Researcher: The target is the site-specific recombinase XerD from Anaerostipes hadrus, possibly a single domain of it: MDECKNLYSPDGIRSYTTNIIIGLLWSTGMRPSEPVNLLNEDVDFKNNTLHIRKTKFSKERYIPIHKSVTEQLCSYHQWIEEKLGLKSSKDPFFYTTGGQKID

The starting antibody Fv, numbered sequentially along each chain, is: VH: EVQLVESGGGLVQPGGSLRLSCAASGFELDEYNMNWVRQAPGKGLEWVGFIRSTRYNDTTEYSTSVKGRFTISRDNSKNTLYLQMNSLRAEDTAVYYCARLLLPDDGNFWGQGTLVTVSS VL: DIQMTQSPSSLSASVGDRVTITCRASSSINLLHWYQQKPGKAPKLLIYDADTLQSGVPSRFSGSGSGTDYTLTISSLQPEDFATYYCQQGDDVPYTFGQGTKLEIK

Predicted complex (target, then binder):
Amino acid sequence: MDECKNLYSPDGIRSYTTNIIIGLLWSTGMRPSEPVNLLNEDVDFKNNTLHIRKTKFSKERYIPIHKSVTEQLCSYHQWIEEKLGLKSSKDPFFYTTGGQKID
Amino acid sequence: EVQLVESGGGLVQPGGSLRLSCAASGFELDEYNMNWVRQAPGKGLEWVGFIRSTRYNDTTEYSTSVKGRFTISRDNSKNTLYLQMNSLRAEDTAVYYCARLLLPDDGNFWGQGTLVTVSS
Amino acid sequence: DIQMTQSPSSLSASVGDRVTITCRASSSINLLHWYQQKPGKAPKLLIYDADTLQSGVPSRFSGSGSGTDYTLTISSLQPEDFATYYCQQGDDVPYTFGQGTKLEIK
């Protein structure tokens, strides 16, 4: 994994997660349910893309994101692993106060 | 079962050196940030520093009170964390704990500590 | 570094009492944790992120607060709650602890 710049000044787990998700919804036009379902493997830090998985009611797609958004996601992920432990590719990307997947 | 056992404490003169060990079982040290926390007799807790997991290149951070004098390292073949303490001062007298300070329920573990006494 | 100041430094209370311990940070923080330490033992994490109880911690323990002011409450004190309690900011290194609050059971 490429080294992220540590740009964080966190407001707690839920707040940090919420702020990043709101920024994603604003910058990409994703549906609210889409960020909460991202897995770690769906976030490509190297190529600045998000993979939105196929669902019963929507098609698979890839969303380009700005490098500054990628850096925020990378800093968030490193912070989560520092507080909650290392995550695998199949684990959720976003977490809430109890260290659980965000709803 | 996770277990952390510190050893290597003892009496040392000011200006001396001492290496503490923390033997881990039930998990792989290189997968976690590992911390040293100390407690002077009758006093509160003070974070000393940590070493990051190998995913984050084993980088270290230290409190200002020990930076430049203490070094944290890990030997993965022995699953053992170390604290090398140099240029010891009387104010370094404390019980030293190694700790995994994750927030999930079973992620926060401390050893029982080892006493370091720095005295003439 | 962020200074953490606990109040009171000690208190005595009876079984069944409601007790409150406060923790003030020298600047605004977000990840505030509470530890319990019994004599001769290592600290034990009780509450993290201000108000999330660790598994196995009795529901009589609760935490609240934000910014600079945080509170640990024990709603009905039990004999096994005799201990020293520490707050800790966990936002970023260096992690800092309060000086501790010694709780004595009458």

Modeller: All structures and effects of sequence changes here come from computational predictions, not measurements.

Researcher: What does heavy-chain L103I + light-chain Y95R do?

Modeller: Predicted binding is greatly reduced. In the parent sequence, heavy-chain L103 in CDR-H3 rests against target K83 and shares a backbone hydrogen bond with it, while light-chain Y95 in CDR-L3 hydrogen-bonds to target E82 and K83. The mutant cannot be placed reliably. Arginine may be repelled by the lysine, or isoleucine's branching may crowd the backbone bond.

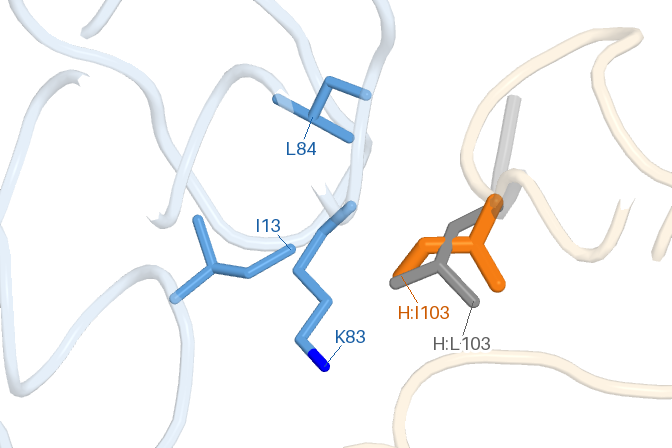
Heavy-chain L103I overlaid on the parent's pose, with the old side chain gray, the new one orange, and target I13, K83 and L84 blue. Dashes in these pictures mark polar contacts in a single prediction; only those that persist from model to model count as bonds in the text.

Researcher: And heavy-chain L102Q + light-chain T52A?

Modeller: This pair sharply reduces predicted binding. Heavy-chain L102 lies against target L84 and G85, whereas light-chain T52 only grazes target T97 and G98. No dependable complex emerges, but polar glutamine is plausibly a poor partner for the target's leucine.

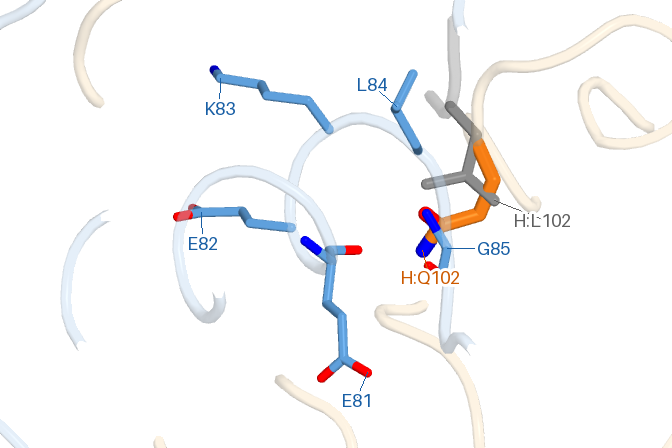
Heavy-chain L102Q with target residues E81 through G85.

Researcher: What about heavy-chain L103F + light-chain G90Y+D91N+Y95F?

Modeller: Predicted binding falls steeply. All these positions border target K83, which hydrogen-bonds to light-chain Y95 and the backbones of heavy-chain L103 and light-chain G90. The mutant's placement is uncertain. Removing the light-chain Y95 hydroxyl and adding bulky rings nearby may spoil the lysine's polar surroundings.

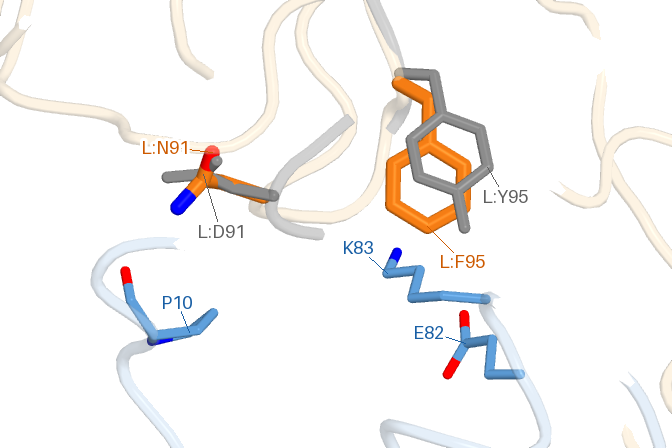
Light-chain D91N+Y95F overlaid on the parent's pose, with target P10, E82 and K83.

Researcher: How does heavy-chain Y56R+L102V+D105K + light-chain D92S fare?

Modeller: Its predicted binding is much reduced, with no trustworthy docking. Heavy-chain Y56 in CDR-H2 normally leans on target Q78 and hydrogen-bonds to E81. Arginine may not reproduce that fit despite its complementary charge, and the shorter valine may fall short of target L84. Neither replaced aspartate has a steady target contact.

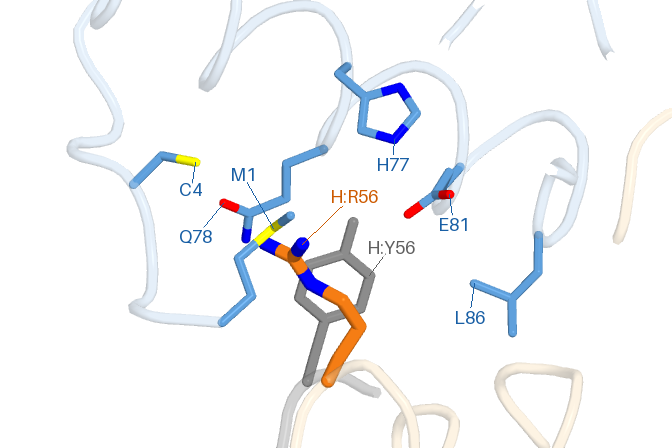
Heavy-chain Y56R with target Q78, E81 and L86.

Researcher: What happens with heavy-chain E31N + light-chain D51F?

Modeller: Predicted binding is improved, and this mutant becomes the parent sequence. Heavy-chain position 31 in CDR-H1 skims target L86 before and after. In CDR-L2, light-chain position 51 loses its faint touch on target T97, while neighbouring light-chain T52 settles against target G98. Both swaps remove a negative charge, but the contacts do not clearly explain the gain.

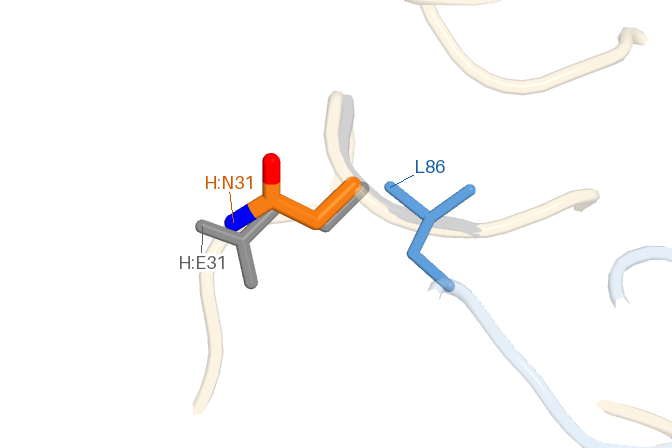
Heavy-chain E31N beside target L86.

Researcher: And light-chain L31V+D92M?

Modeller: That reduces predicted binding. In the parent sequence, light-chain L31 in CDR-L1 nestles against target G12, I13, W79 and K83, while light-chain D92 has no consistent contact. Valine may be too short for this largely nonpolar patch, though the mutant's geometry is too uncertain to tell.

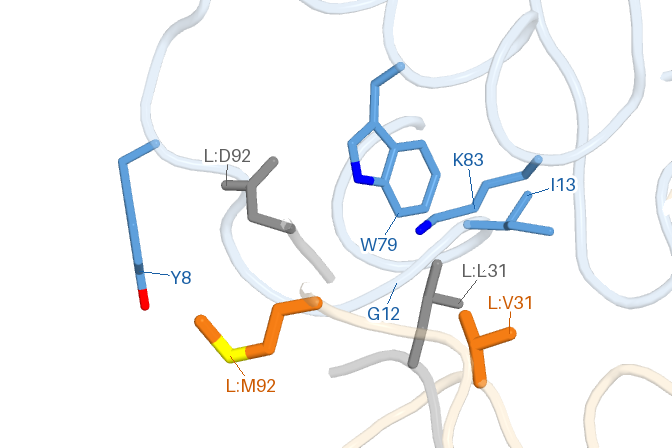
Light-chain L31V+D92M with target Y8, G12, I13, W79 and K83.

Researcher: What comes of heavy-chain S53T+P104E + light-chain N30S+D91S?

Modeller: Predicted binding is greatly improved, so these swaps join the parent sequence. Heavy-chain T53 sits against target L86, which serine only brushed, plausibly thanks to its extra methyl group. Heavy-chain E104 keeps proline's contact with target L84. Light-chain S30 retains a hydrogen bond to the target P10 backbone and contact with D11, giving up asparagine's wider reach across S9 to G12. Light-chain position 91 loses its backbone hydrogen bond to target K83.

The binder also shifts. Heavy-chain N31 gains a backbone hydrogen bond with target L86, heavy-chain Y32 takes over target G85 from heavy-chain L102, and heavy-chain L103 reaches target I13. Light-chain L31 leaves target W79, and light-chain Y48 loses its hydrogen bond to target G98. A closer heavy-chain fit may explain the gain, but no single swap can be credited.

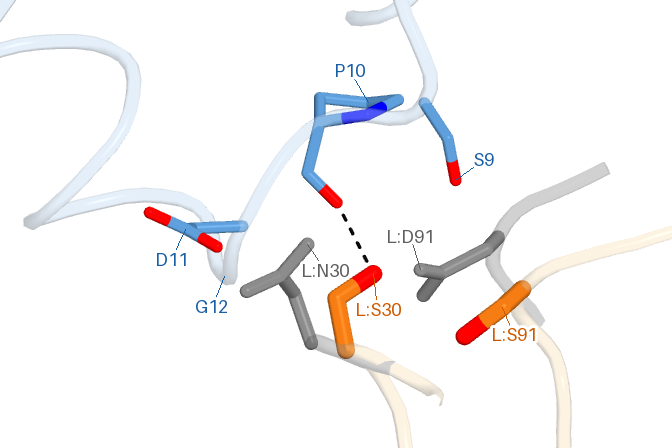
Light-chain N30S+D91S with target S9, P10, D11 and G12.

Researcher: How about heavy-chain D105E + light-chain D92S?

Modeller: Predicted binding is essentially unchanged, and the parent sequence stays. Heavy-chain position 105 bonds to target G98 backbone to backbone, which either acidic residue can do. Light-chain position 92 loses only a glancing contact with target S9. Heavy-chain R55 loses its packing against target E81, as does heavy-chain L103 against target I13, at no evident cost.

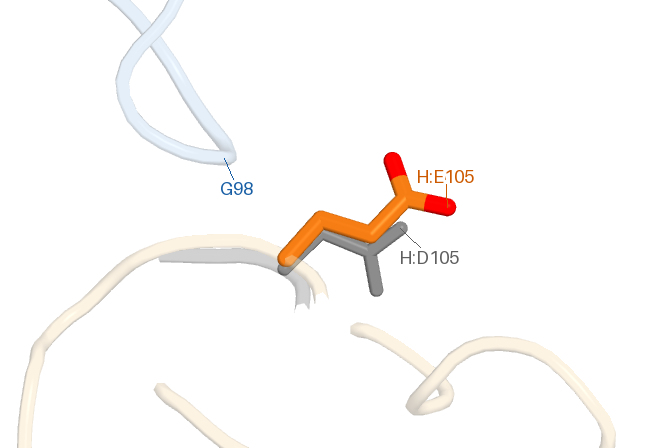
Heavy-chain D105E beside target G98.

Researcher: What does heavy-chain R55K + light-chain Y95R give?

Modeller: A large reduction in predicted binding, and no reliable arrangement. Heavy-chain R55 lies along target E81 and L86, forms a salt bridge with E81 and hydrogen-bonds to the K87 backbone. Lysine keeps the charge but may not span those partners as arginine's broad tip does. Replacing light-chain Y95, which bonds to target E82 and K83, could equally be responsible.

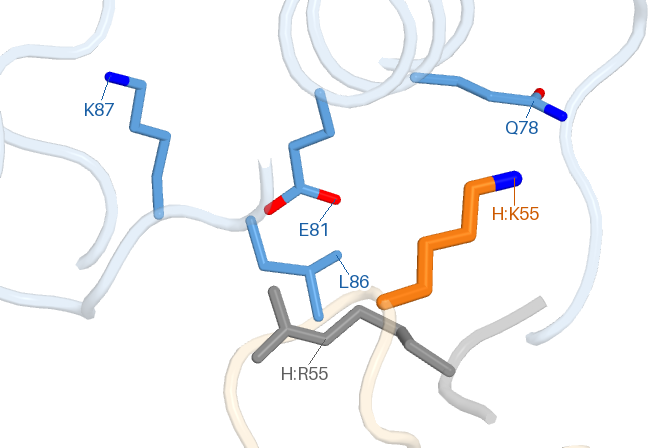
Heavy-chain R55K with target Q78, E81, L86 and K87.

Researcher: And heavy-chain D30G+Y56R+L102V + light-chain Y48F?

Modeller: Predicted binding drops heavily. Heavy-chain Y56 now lies across target Q78, E81 and L86 while hydrogen-bonding to E81, and heavy-chain L102 meets target L84. Heavy-chain D30 merely skims target L86, and phenylalanine could preserve the contact of light-chain framework residue Y48 with target G98. Heavy-chain Y56R and L102V therefore seem likelier causes, though there is no credible mutant complex to check.

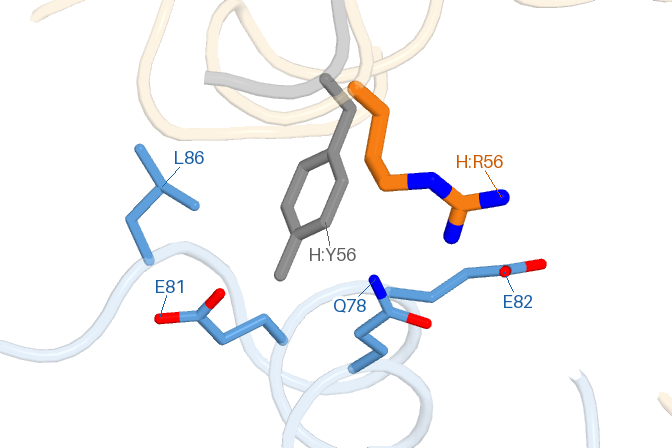
Heavy-chain Y56R with target Q78, E81, E82 and L86.

Researcher: What about heavy-chain R55F+L102Q+L103D+E104Y?

Modeller: These swaps severely reduce predicted binding and leave the docking unresolved. Phenylalanine cannot form the salt bridge to target E81. Heavy-chain L102 and E104 normally touch target L84, and heavy-chain L103 covers target I13, W79 and K83. Burying glutamine and charged aspartate in place of the leucines is probably costly.

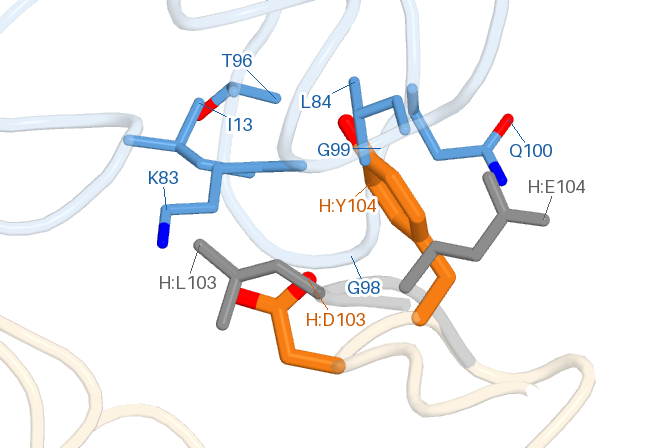
Heavy-chain L103D+E104Y overlaid on the parent's pose, with target I13, K83, L84 and G98.

Researcher: How does heavy-chain N33G + light-chain S30T compare?

Modeller: Predicted binding is reduced. Light-chain T30 touches target P10 and D11 but lacks serine's hydrogen bond to the P10 backbone. Heavy-chain position 33 loses a marginal contact with target E82. Heavy-chain R52 gains a salt bridge to that glutamate, while heavy-chain D105 loses its backbone bond with target G98. The lost hydrogen bonds may outweigh the new charge pair.

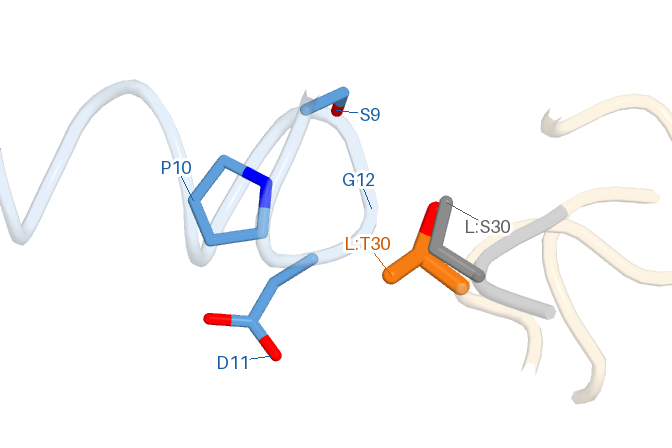
Light-chain S30T with target S9, P10, D11 and G12.

Researcher: And heavy-chain R55S+L102I+E104M + light-chain L31F?

Modeller: The mutant has far lower predicted binding. Heavy-chain S55 still touches target L86 but loses the E81 salt bridge and the K87 hydrogen bond, and heavy-chain M104 scarcely reaches target L84. Heavy-chain L103 parts from target W79, and heavy-chain D105 loses its bond to target G98. Meanwhile, heavy-chain I102 adds target K83, and light-chain F31 spreads onto target G12, I13 and W79. That extra packing apparently cannot repay the losses.

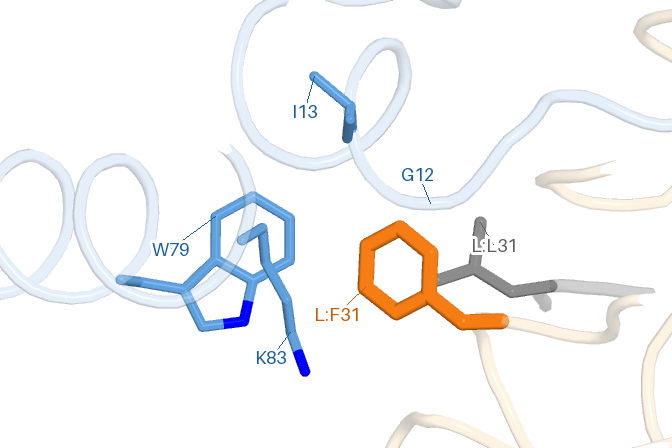
Light-chain L31F with target G12, I13, W79 and K83.

Researcher: What follows from heavy-chain L103H + light-chain L31V+D49E+Y95K?

Modeller: Predicted binding is strongly reduced, with no convincing placement. Heavy-chain L103 and light-chain L31 and Y95 all contact target K83, while light-chain D49 only brushes target G12 and I13. A polar histidine, a shorter valine and a positive charge near the target's lysine could each disturb this cluster.

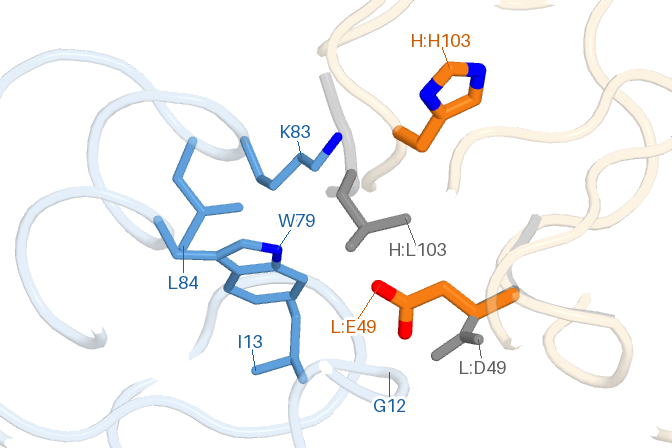
Heavy-chain L103H + light-chain D49E overlaid on the parent's pose, with target G12, I13, W79, K83 and L84.

Researcher: What about heavy-chain N31R+Y56F?

Modeller: The loss in predicted binding is large. Phenylalanine keeps the ring of heavy-chain Y56 but lacks the hydroxyl to hydrogen-bond with target E81. Heavy-chain N31 bonds to target L86 through its backbone, which a bulky arginine might displace. The mutant's contacts are uncertain, and either swap could matter.

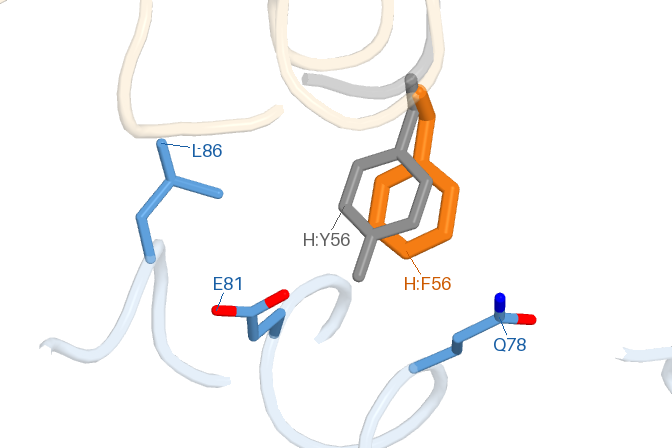
Heavy-chain Y56F overlaid on the parent's pose, with target Q78, E81 and L86.

Researcher: And heavy-chain R55W+L103D+D105S + light-chain S30N?

Modeller: Predicted binding is greatly reduced, and no clear binding mode appears. Tryptophan cannot pair charges with target E81, and aspartate probably suits target I13 and W79 poorly. Serine could in principle keep the backbone bond to target G98, and light-chain N30 contacted target P10 and D11 in an earlier parent sequence, so those swaps are less suspect.

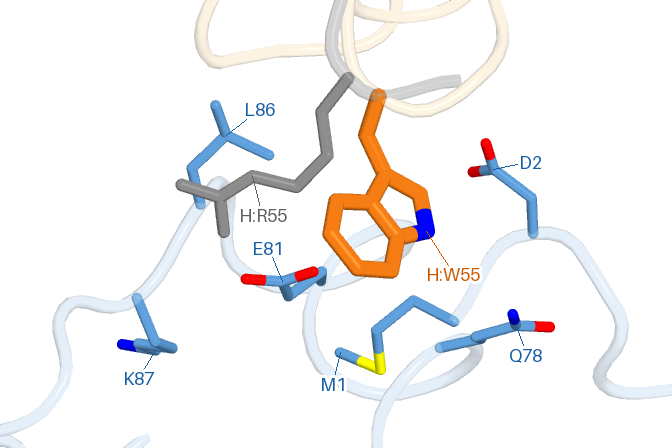
Heavy-chain R55W overlaid on the parent's pose, with target Q78, E81, L86 and K87.

Researcher: Which design is best overall?

Modeller: The one carrying heavy-chain E31N+S53T+P104E + light-chain N30S+D51F+D91S. Its predicted binding is greatly improved over the start, and its interface is modelled with confidence. Its sequence is: VH: EVQLVESGGGLVQPGGSLRLSCAASGFELDNYNMNWVRQAPGKGLEWVGFIRTTRYNDTTEYSTSVKGRFTISRDNSKNTLYLQMNSLRAEDTAVYYCARLLLEDDGNFWGQGTLVTVSS VL: DIQMTQSPSSLSASVGDRVTITCRASSSISLLHWYQQKPGKAPKLLIYDAFTLQSGVPSRFSGSGSGTDYTLTISSLQPEDFATYYCQQGSDVPYTFGQGTKLEIK

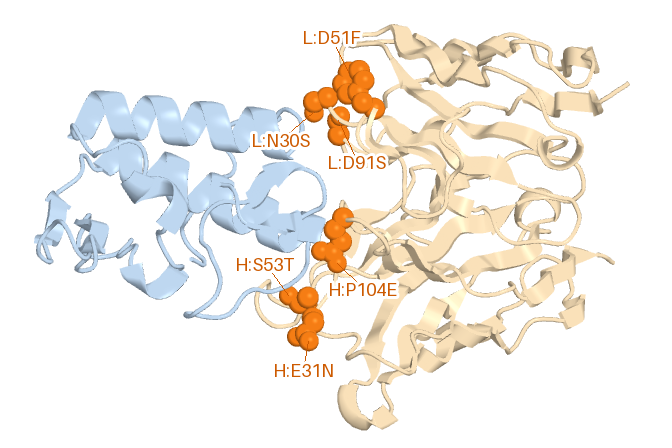
The whole final complex, with the target pale blue, the binder pale orange, and side chains that differ from the start as orange spheres.

Researcher: What does this target want from a binder?

Modeller: The predictions favor a grip on the target's helix from Q78 to L84 and the loop just after it. Heavy-chain R55 supplies a long, positive side chain for target E81, and heavy-chain Y56 and light-chain Y95 supply hydroxyl-bearing rings for target E81, E82 and K83. Leucines at heavy-chain 102 and 103 and light-chain 31 cover the patch formed by target I13, W79, K83 and L84.

Around that core, the favored design has small hydroxyl side chains, with heavy-chain T53 at target L86 and light-chain S30 at target P10. Backbone hydrogen bonds link heavy-chain N31, heavy-chain D105 and light-chain G90 to target L86, G98 and K83, respectively.

Because the swaps come in groups, individual preferences remain inferences. On that basis, the predictions favor varying the rim while avoiding polar or shorter replacements for the leucines, positive charge beside target K83, and loss of the arginine or tyrosine hydroxyls that meet the target's glutamates.